The binder covered a largely helical face of a bacterial XRE family transcriptional regulator, along with an adjoining loop. This surface offered nonpolar side chains, several charges and exposed backbone groups.

Target sequence: MVNERTKVNYKPLWKILIDRDMSKAQIREEASIARSTVFKMVNNEYVAMDVLVRICMAFGCGMDDIVEIERQ

Starting nanobody: QVQLQESGGGLVQAGGSLRLSCAASAATISSYNMGWYRQAPGKERAAAAAALKSGIIWAADSVKGRFTISRDNAKNTVYLQMNSLKPEDTAVYYCAAVNRRSGGRKYWGQGTQVTVSS

The two are predicted to dock like this:
Amino acid sequence: MVNERTKVNYKPLWKILIDRDMSKAQIREEASIARSTVFKMVNNEYVAMDVLVRICMAFGCGMDDIVEIERQ
Amino acid sequence: QVQLQESGGGLVQAGGSLRLSCAASAATISSYNMGWYRQAPGKERAAAAAALKSGIIWAADSVKGRFTISRDNAKNTVYLQMNSLKPEDTAVYYCAAVNRRSGGRKYWGQGTQVTVSS
Repeated sequence: MVNERTKVNYKPLWKILIDRDMSKAQIREEASIARSTVFKMVNNEYVAMDVLVRICMAFGCGMDDIVEIERQ
Repeated sequence: QVQLQESGGGLVQAGGSLRLSCAASAATISSYNMGWYRQAPGKERAAAAAALKSGIIWAADSVKGRFTISRDNAKNTVYLQMNSLKPEDTAVYYCAAVNRRSGGRKYWGQGTQVTVSS
């Protein structure tokens, strides 16, 4: 199998933070997520679904506003 | 602008069940991320369950497998089915709605008290 996992990135989330002049520390506090989880997101790793849901509730947005699934 | 009214709280023995309802008015819930939050005595309000506009359902680890959030868009109502209740579930339960127009600000109901006796 050539492709074992679908890649993701969190560029949409980082754009929201830039547009709102928010730091990663502020989203960690607002969404109650660990610093290590944010580092995983910076490195485009998968994170738990509950992290993504809490961010969606913090911003009133959908998953497509936070994470992008990369195509082949 | 959406208005929310919770109901269904009360006193129940440990191991029992309750179903909370959140009736919405002045707007349809179909365009909102909906959630149930709870605030136990001396603690901060915390998310217990969410039903995103997309249909994604989530529950916090402390209630996973016991609480189920659902929506009925035709009745403009969100439910929280709470099974296998424990004394630590005692809290005021709040329904919340949020969408992009609010800039992340949540619209809250008045809250409904749930008390679980051992």

Nothing here was measured: the structures and the effects on binding were all predicted. Numbering ran sequentially along each chain, without an antibody scheme. Substitutions were always in the binder, and each mutant was built from and compared with the best so far, called the working design.

The first mutant changed K to A at position 106 in CDR3, where the lysine only grazed target M57. It was predicted to underperform the working design. The mutant could not be placed reliably on the target, and such a faint original contact did little to explain why.

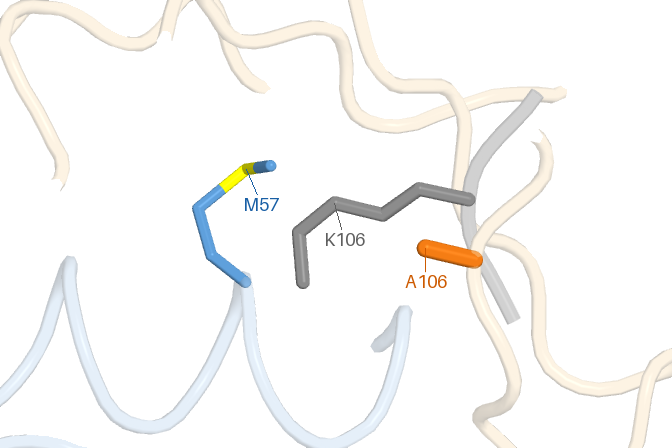
K to A at position 106 near target M57, with the old side chain gray, the new one orange and target residues blue. These views use one predicted model apiece and draw its polar contacts as dashes; the text follows the consensus of the predictions, so the two can differ.

Next came R to Y at position 100 in CDR3. The arginine formed a salt bridge with target D65 and a backbone-to-backbone hydrogen bond with target G60. Predicted affinity came out behind, and the binding arrangement was uncertain. Tyrosine has no positive charge, so losing the salt bridge was a likely cause.

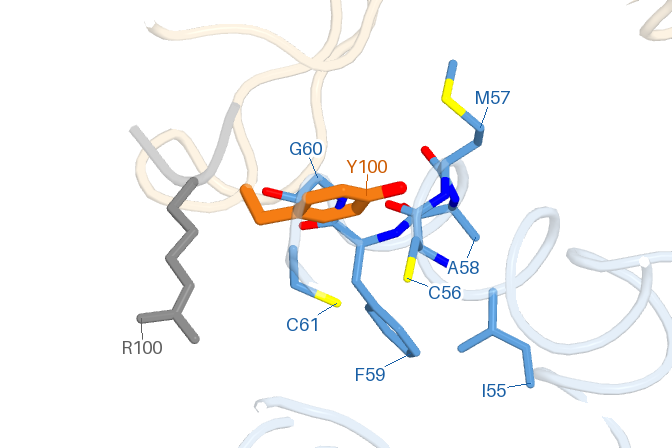
R to Y at position 100, overlaid on the earlier pose near target G60 and C61.

Another CDR3 substitution, G to E at position 104, replaced a glycine lying loosely against target M57, A58, F59 and G60. The binder ended up binding worse in the prediction, with no dependable pose. A carboxylate may have been poorly suited to these mostly nonpolar neighbors.

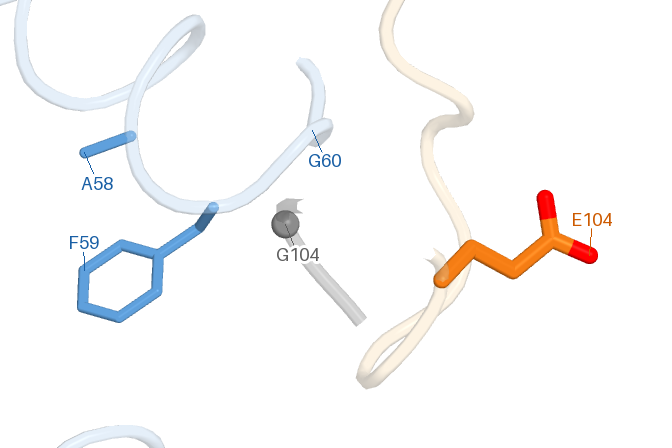
G to E at position 104, overlaid on the earlier pose near target A58, F59 and G60.

The same lightly touching glycine was then changed from G to L at position 104. What followed was an enhancement of predicted binding, and this mutant became the working design. Leucine packed against target M22, E30, A58 and F59, while binder K106 gained a salt bridge to E30. The leucine probably buried surface that glycine had left uncovered.

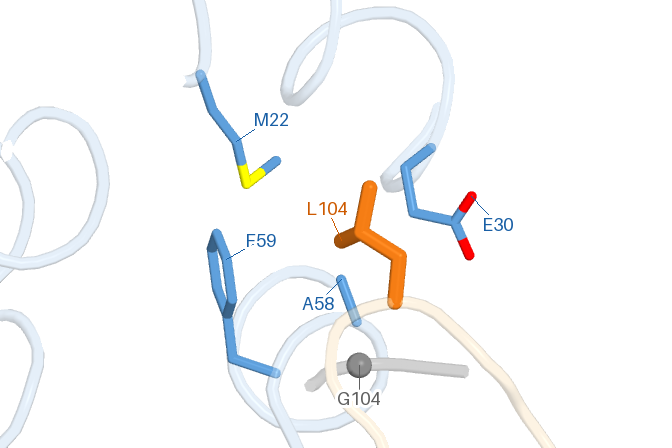
G to L at position 104 among target M22, E30, A58 and F59, with the old binder overlaid on the new pose.

R to K at position 100 revisited the arginine, which still engaged target G60 and D65 and now also hydrogen-bonded through its backbone to target R20. Predicted affinity was roughly maintained, and arginine stayed. Lysine preserved these interactions and rested against target C61 and D65. Together with the tyrosine result, this suggested that a long, positive side chain was what counted.

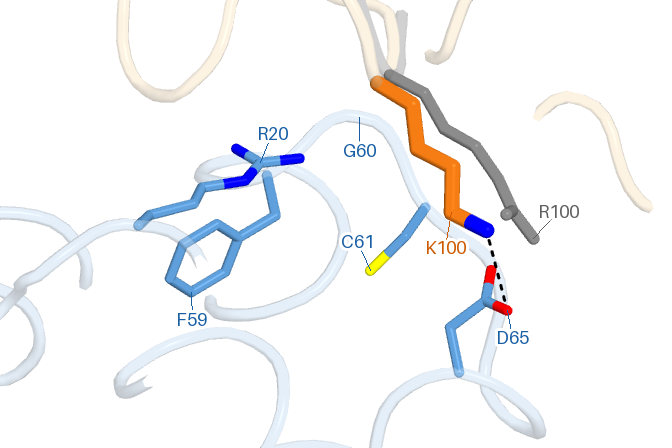
R to K at position 100 near target R20, G60, C61 and D65.

One mutant paired N to L at position 99 with L to N at position 104. In CDR3, the asparagine brushed target F59 and G60, and the leucine covered target M22, E30, A58 and F59. The pair was predicted to underperform the working design by a wide margin, and its placement was unresolved. Lost nonpolar packing at 104 was plausible, though either substitution could have been responsible.

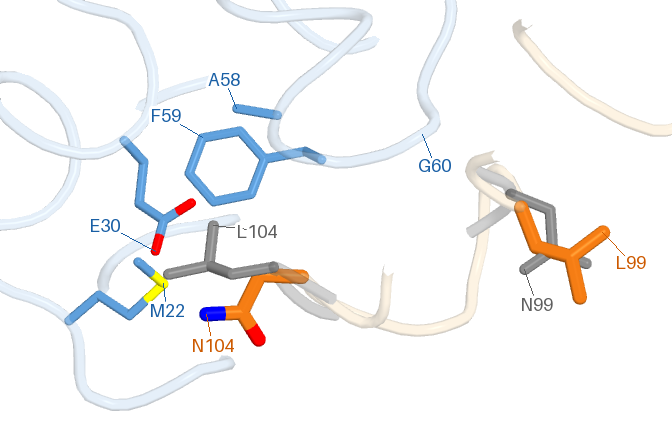
L to N at position 104 and N to L at position 99 near target M22, E30, A58, F59 and G60.

In CDR2, A to H at position 50 replaced a methyl group resting on target M57. Computed affinity came out far behind, without a trustworthy pose. The larger, more polar ring may not have fitted against the methionine.

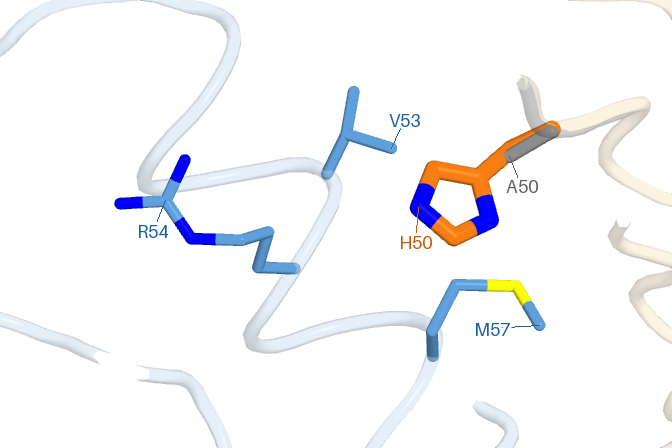
A to H at position 50, overlaid on the earlier pose near target V53, R54 and M57.

I to G at position 56, also in CDR2, removed a side chain that leaned on target M63. The binder was predicted to end up binding worse, and could not be positioned with confidence. Glycine presumably gave up the hydrophobic contact and may also have loosened the loop.

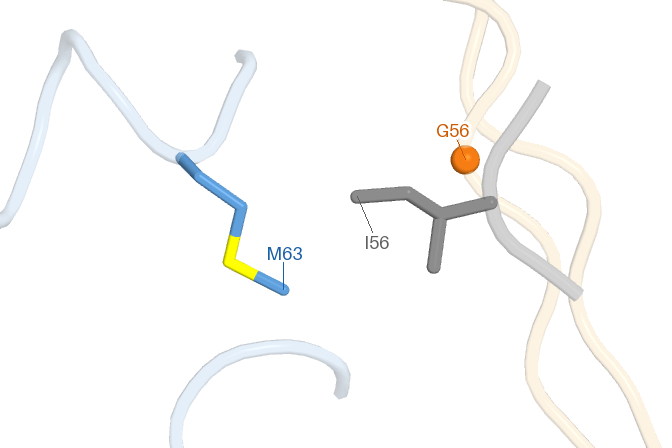
I to G at position 56 beside target M63.

The binder was next changed by N to D at position 33 and I to L at position 56. The CDR1 asparagine hydrogen-bonded to the backbone of target C56 and C61, and the isoleucine contacted target M63. A large impairment of predicted binding followed, with no reliable complex. Aspartate cannot donate hydrogen bonds to backbone carbonyls as asparagine can, a possible cause, although the leucine's effect was not separated.

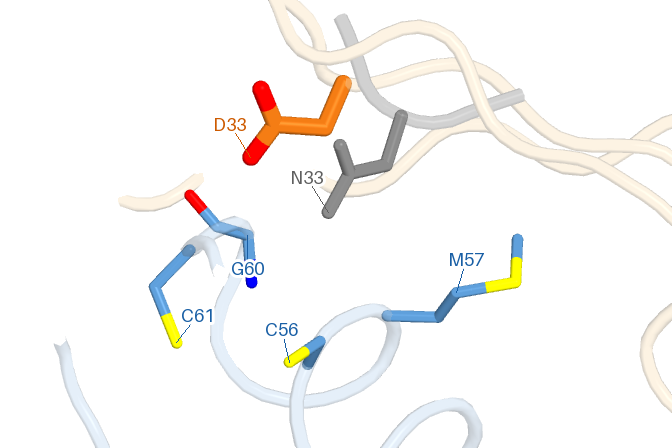
N to D at position 33 near target C56, M57, G60 and C61.

N to T at position 33 came with G to A at position 103. The asparagine made those same backbone bonds, while the CDR3 glycine skimmed target R20, A58 and F59. Predicted affinity decreased sharply, and the pose was uncertain. Threonine's hydroxyl may have fallen short of the target backbone, but the alanine could also have contributed.

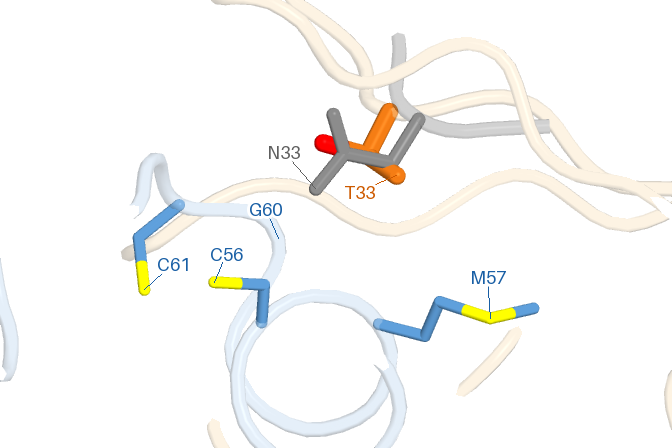
N to T at position 33 near target C56, M57, G60 and C61.

N to I at position 33 was combined with A to S at position 50, altering the residues that bonded to the target backbone and touched target M57, respectively. This mutant was predicted to fall far short of the working design, and no convincing pose emerged. Isoleucine's side chain cannot hydrogen-bond, and serine added polarity beside a methionine, so both were suspects.

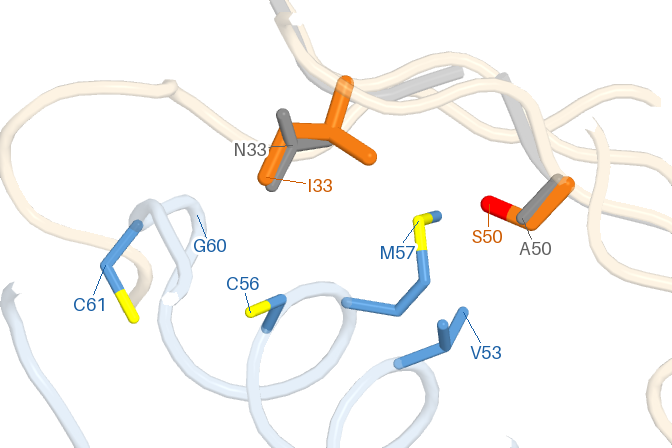
N to I at position 33 and A to S at position 50, overlaid on the earlier pose near target C56, M57 and C61.

L to T at position 104 replaced only the leucine lying on target M22, E30, A58 and F59. Modelled affinity came out behind, with the binder's placement in doubt. Shorter and more polar, threonine probably covered this patch less well.

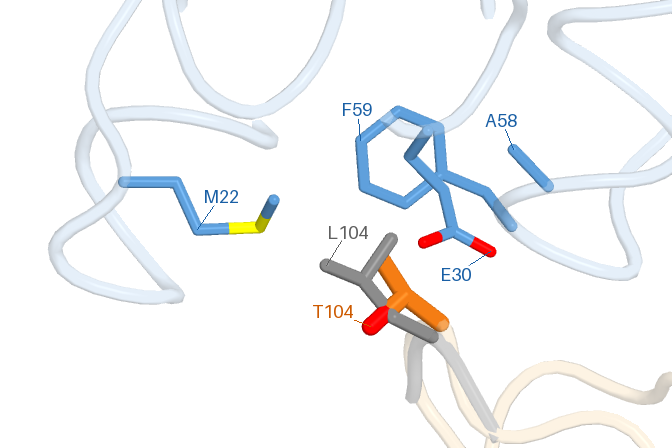
L to T at position 104 near target M22, E30, A58 and F59.

W to H at position 58 changed the CDR2 ring that lay across target D50 and V53. Here the binder was expected to bind worse, and no dependable pose was found. Histidine likely offered the target helix too little nonpolar surface.

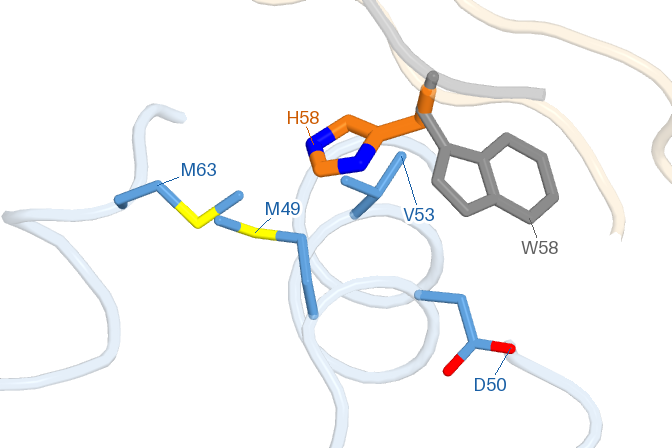
W to H at position 58, overlaid on the earlier pose near target M49, D50, V53 and M63.

With G to F at position 103, the binder exchanged the glycine that skimmed target R20, A58 and F59. Predicted binding was enhanced, and the mutant became the working design. The ring packed against target I16, R20, M22 and F59, probably extending the hydrophobic contact made by binder L104. That leucine gained a backbone-to-backbone hydrogen bond with target A58, while binder K106 lost its salt bridge to target E30.

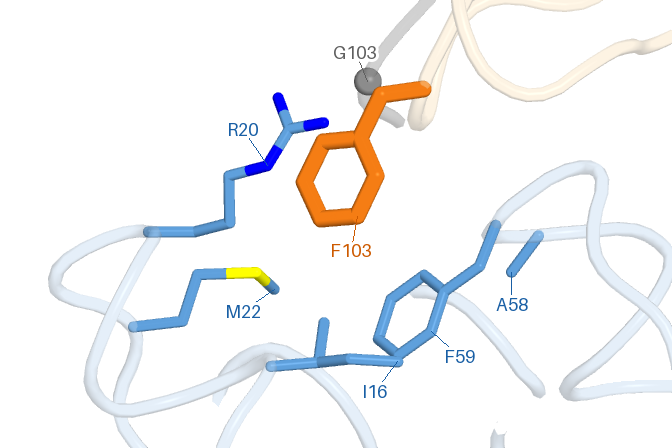
G to F at position 103 among target I16, R20, M22, A58 and F59.

M to E at position 34 in CDR1 was paired with N to F at position 99. The methionine had only slight contact with target M57, as did the asparagine with target F59 and G60. Predicted affinity fell steeply, and the pose was unresolved. Those faint contacts explained little. Position 34 usually points into a nanobody's core, where a charge could disturb the fold, but the phenylalanine's share was unknown.

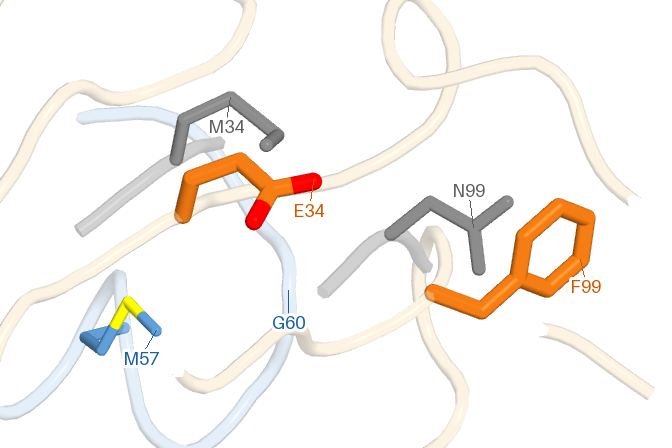
N to F at position 99 and M to E at position 34 near target M57 and G60.

N to D at position 99 accompanied L to R at position 104. The asparagine brushed target F59 and G60, and the leucine held its patch around target M22 and F59 and its backbone bond to target A58. The mutant was predicted to underperform the working design greatly and lacked a reliable pose. Placing charges beside nonpolar surface may have been costly, though neither substitution was isolated.

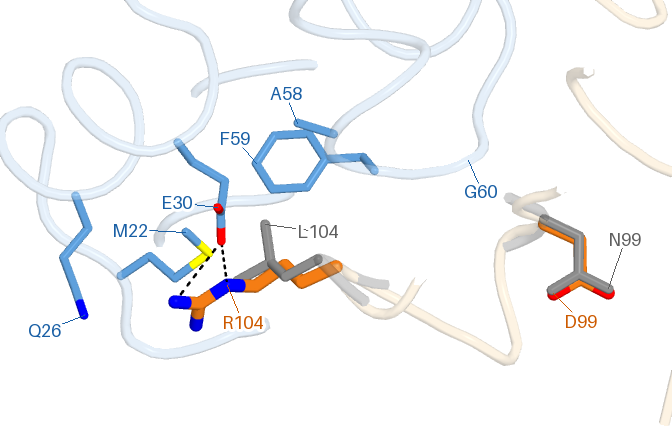
L to R at position 104 and N to D at position 99 near target M22, E30, A58, F59 and G60.

F to R at position 103 replaced the ring set against target I16, R20, M22 and F59. Predicted affinity came out behind. The arginine merely grazed target R20. Binder L104 lost its hydrogen bond to target A58, and binder R100 and K106 no longer packed against target D65 and M57, respectively. Lost hydrophobic contact, perhaps with repulsion from R20, was the likely reason.

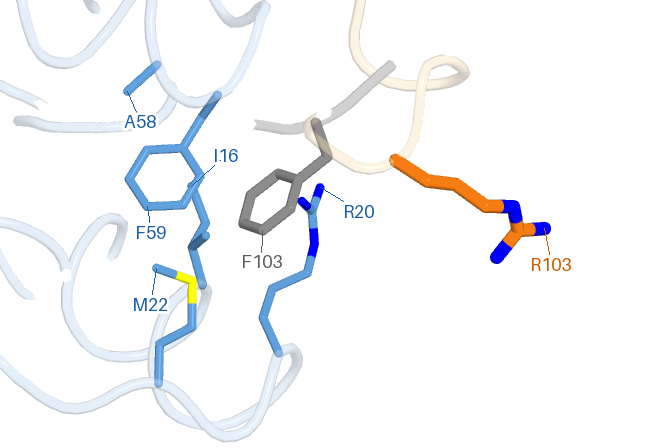
F to R at position 103 near target I16, R20, M22, A58 and F59.

S to D at position 54 came with N to S at position 99. The CDR2 serine had no consistent target contact, and the asparagine brushed target F59 and G60. The binder was predicted to end up binding far better, and this became the working design. Binder D54 hydrogen-bonded to the backbone of target M63, while S99 kept the same light contacts. Binder K53 now hydrogen-bonded to the backbone of target G60 and rested on target C61, although binder R100 lost its packing against target D65. Better anchoring of CDR2 was a plausible reason, but neither substitution could be credited alone.

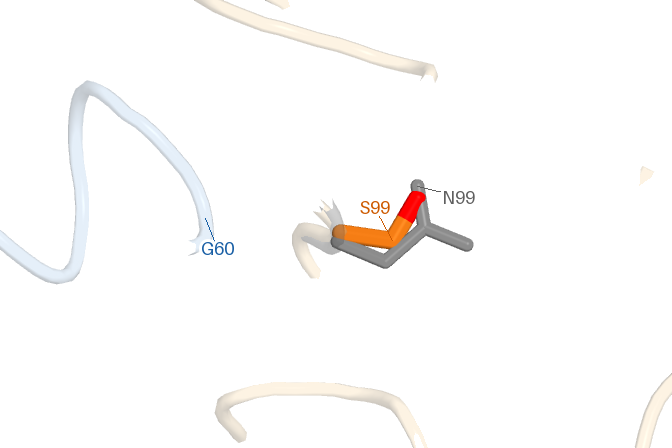
N to S at position 99 near target G60.

The binder was then changed by G to Y at position 35, where the CDR1 glycine lay in faint contact with target M57. A severe impairment of predicted binding followed, with no credible pose. The ring probably crowded the space that the methionine occupied.

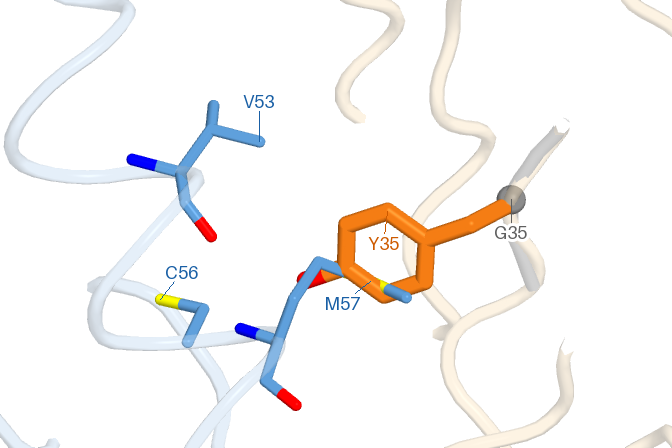
G to Y at position 35, overlaid on the earlier pose near target V53, C56 and M57.

The best design therefore carried S to D at position 54, N to S at position 99, G to F at position 103 and G to L at position 104. It was predicted to bind far better than the starting nanobody, with moderate confidence in its modelled interface.

Final sequence: QVQLQESGGGLVQAGGSLRLSCAASAATISSYNMGWYRQAPGKERAAAAAALKDGIIWAADSVKGRFTISRDNAKNTVYLQMNSLKPEDTAVYYCAAVSRRSFLRKYWGQGTQVTVSS

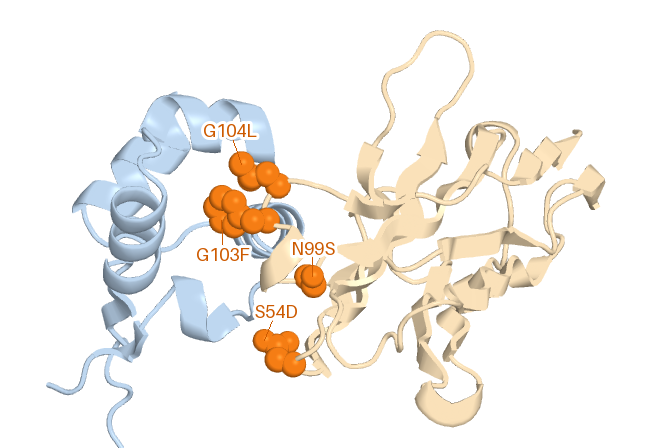
The final complex, with the target pale blue, the binder pale orange and side chains differing from the start as orange spheres.

For this target, the predictions favored substantial hydrophobic side chains in CDR3, with binder F103 and L104 covering the patch around target I16, M22, A58 and F59. They also favored keeping binder W58 over target M49, D50 and V53, and binder I56 against target M63. Target M57, contacted by binder Y37, A50, V98 and K106, appeared to need the room left by small residues at binder positions 35 and 50.

Among polar groups, the predictions favored arginine or lysine at binder position 100 facing target D65, and D54 together with S99. Binder N33, bonded to the backbone of target C56 and C61, seemed worth keeping, although it was never replaced alone. The choices to avoid were charged or small polar residues at binder positions 103 and 104, bulk at 35 and 50, smaller side chains at 56, 58 and 106, and loss of the positive charge at 100.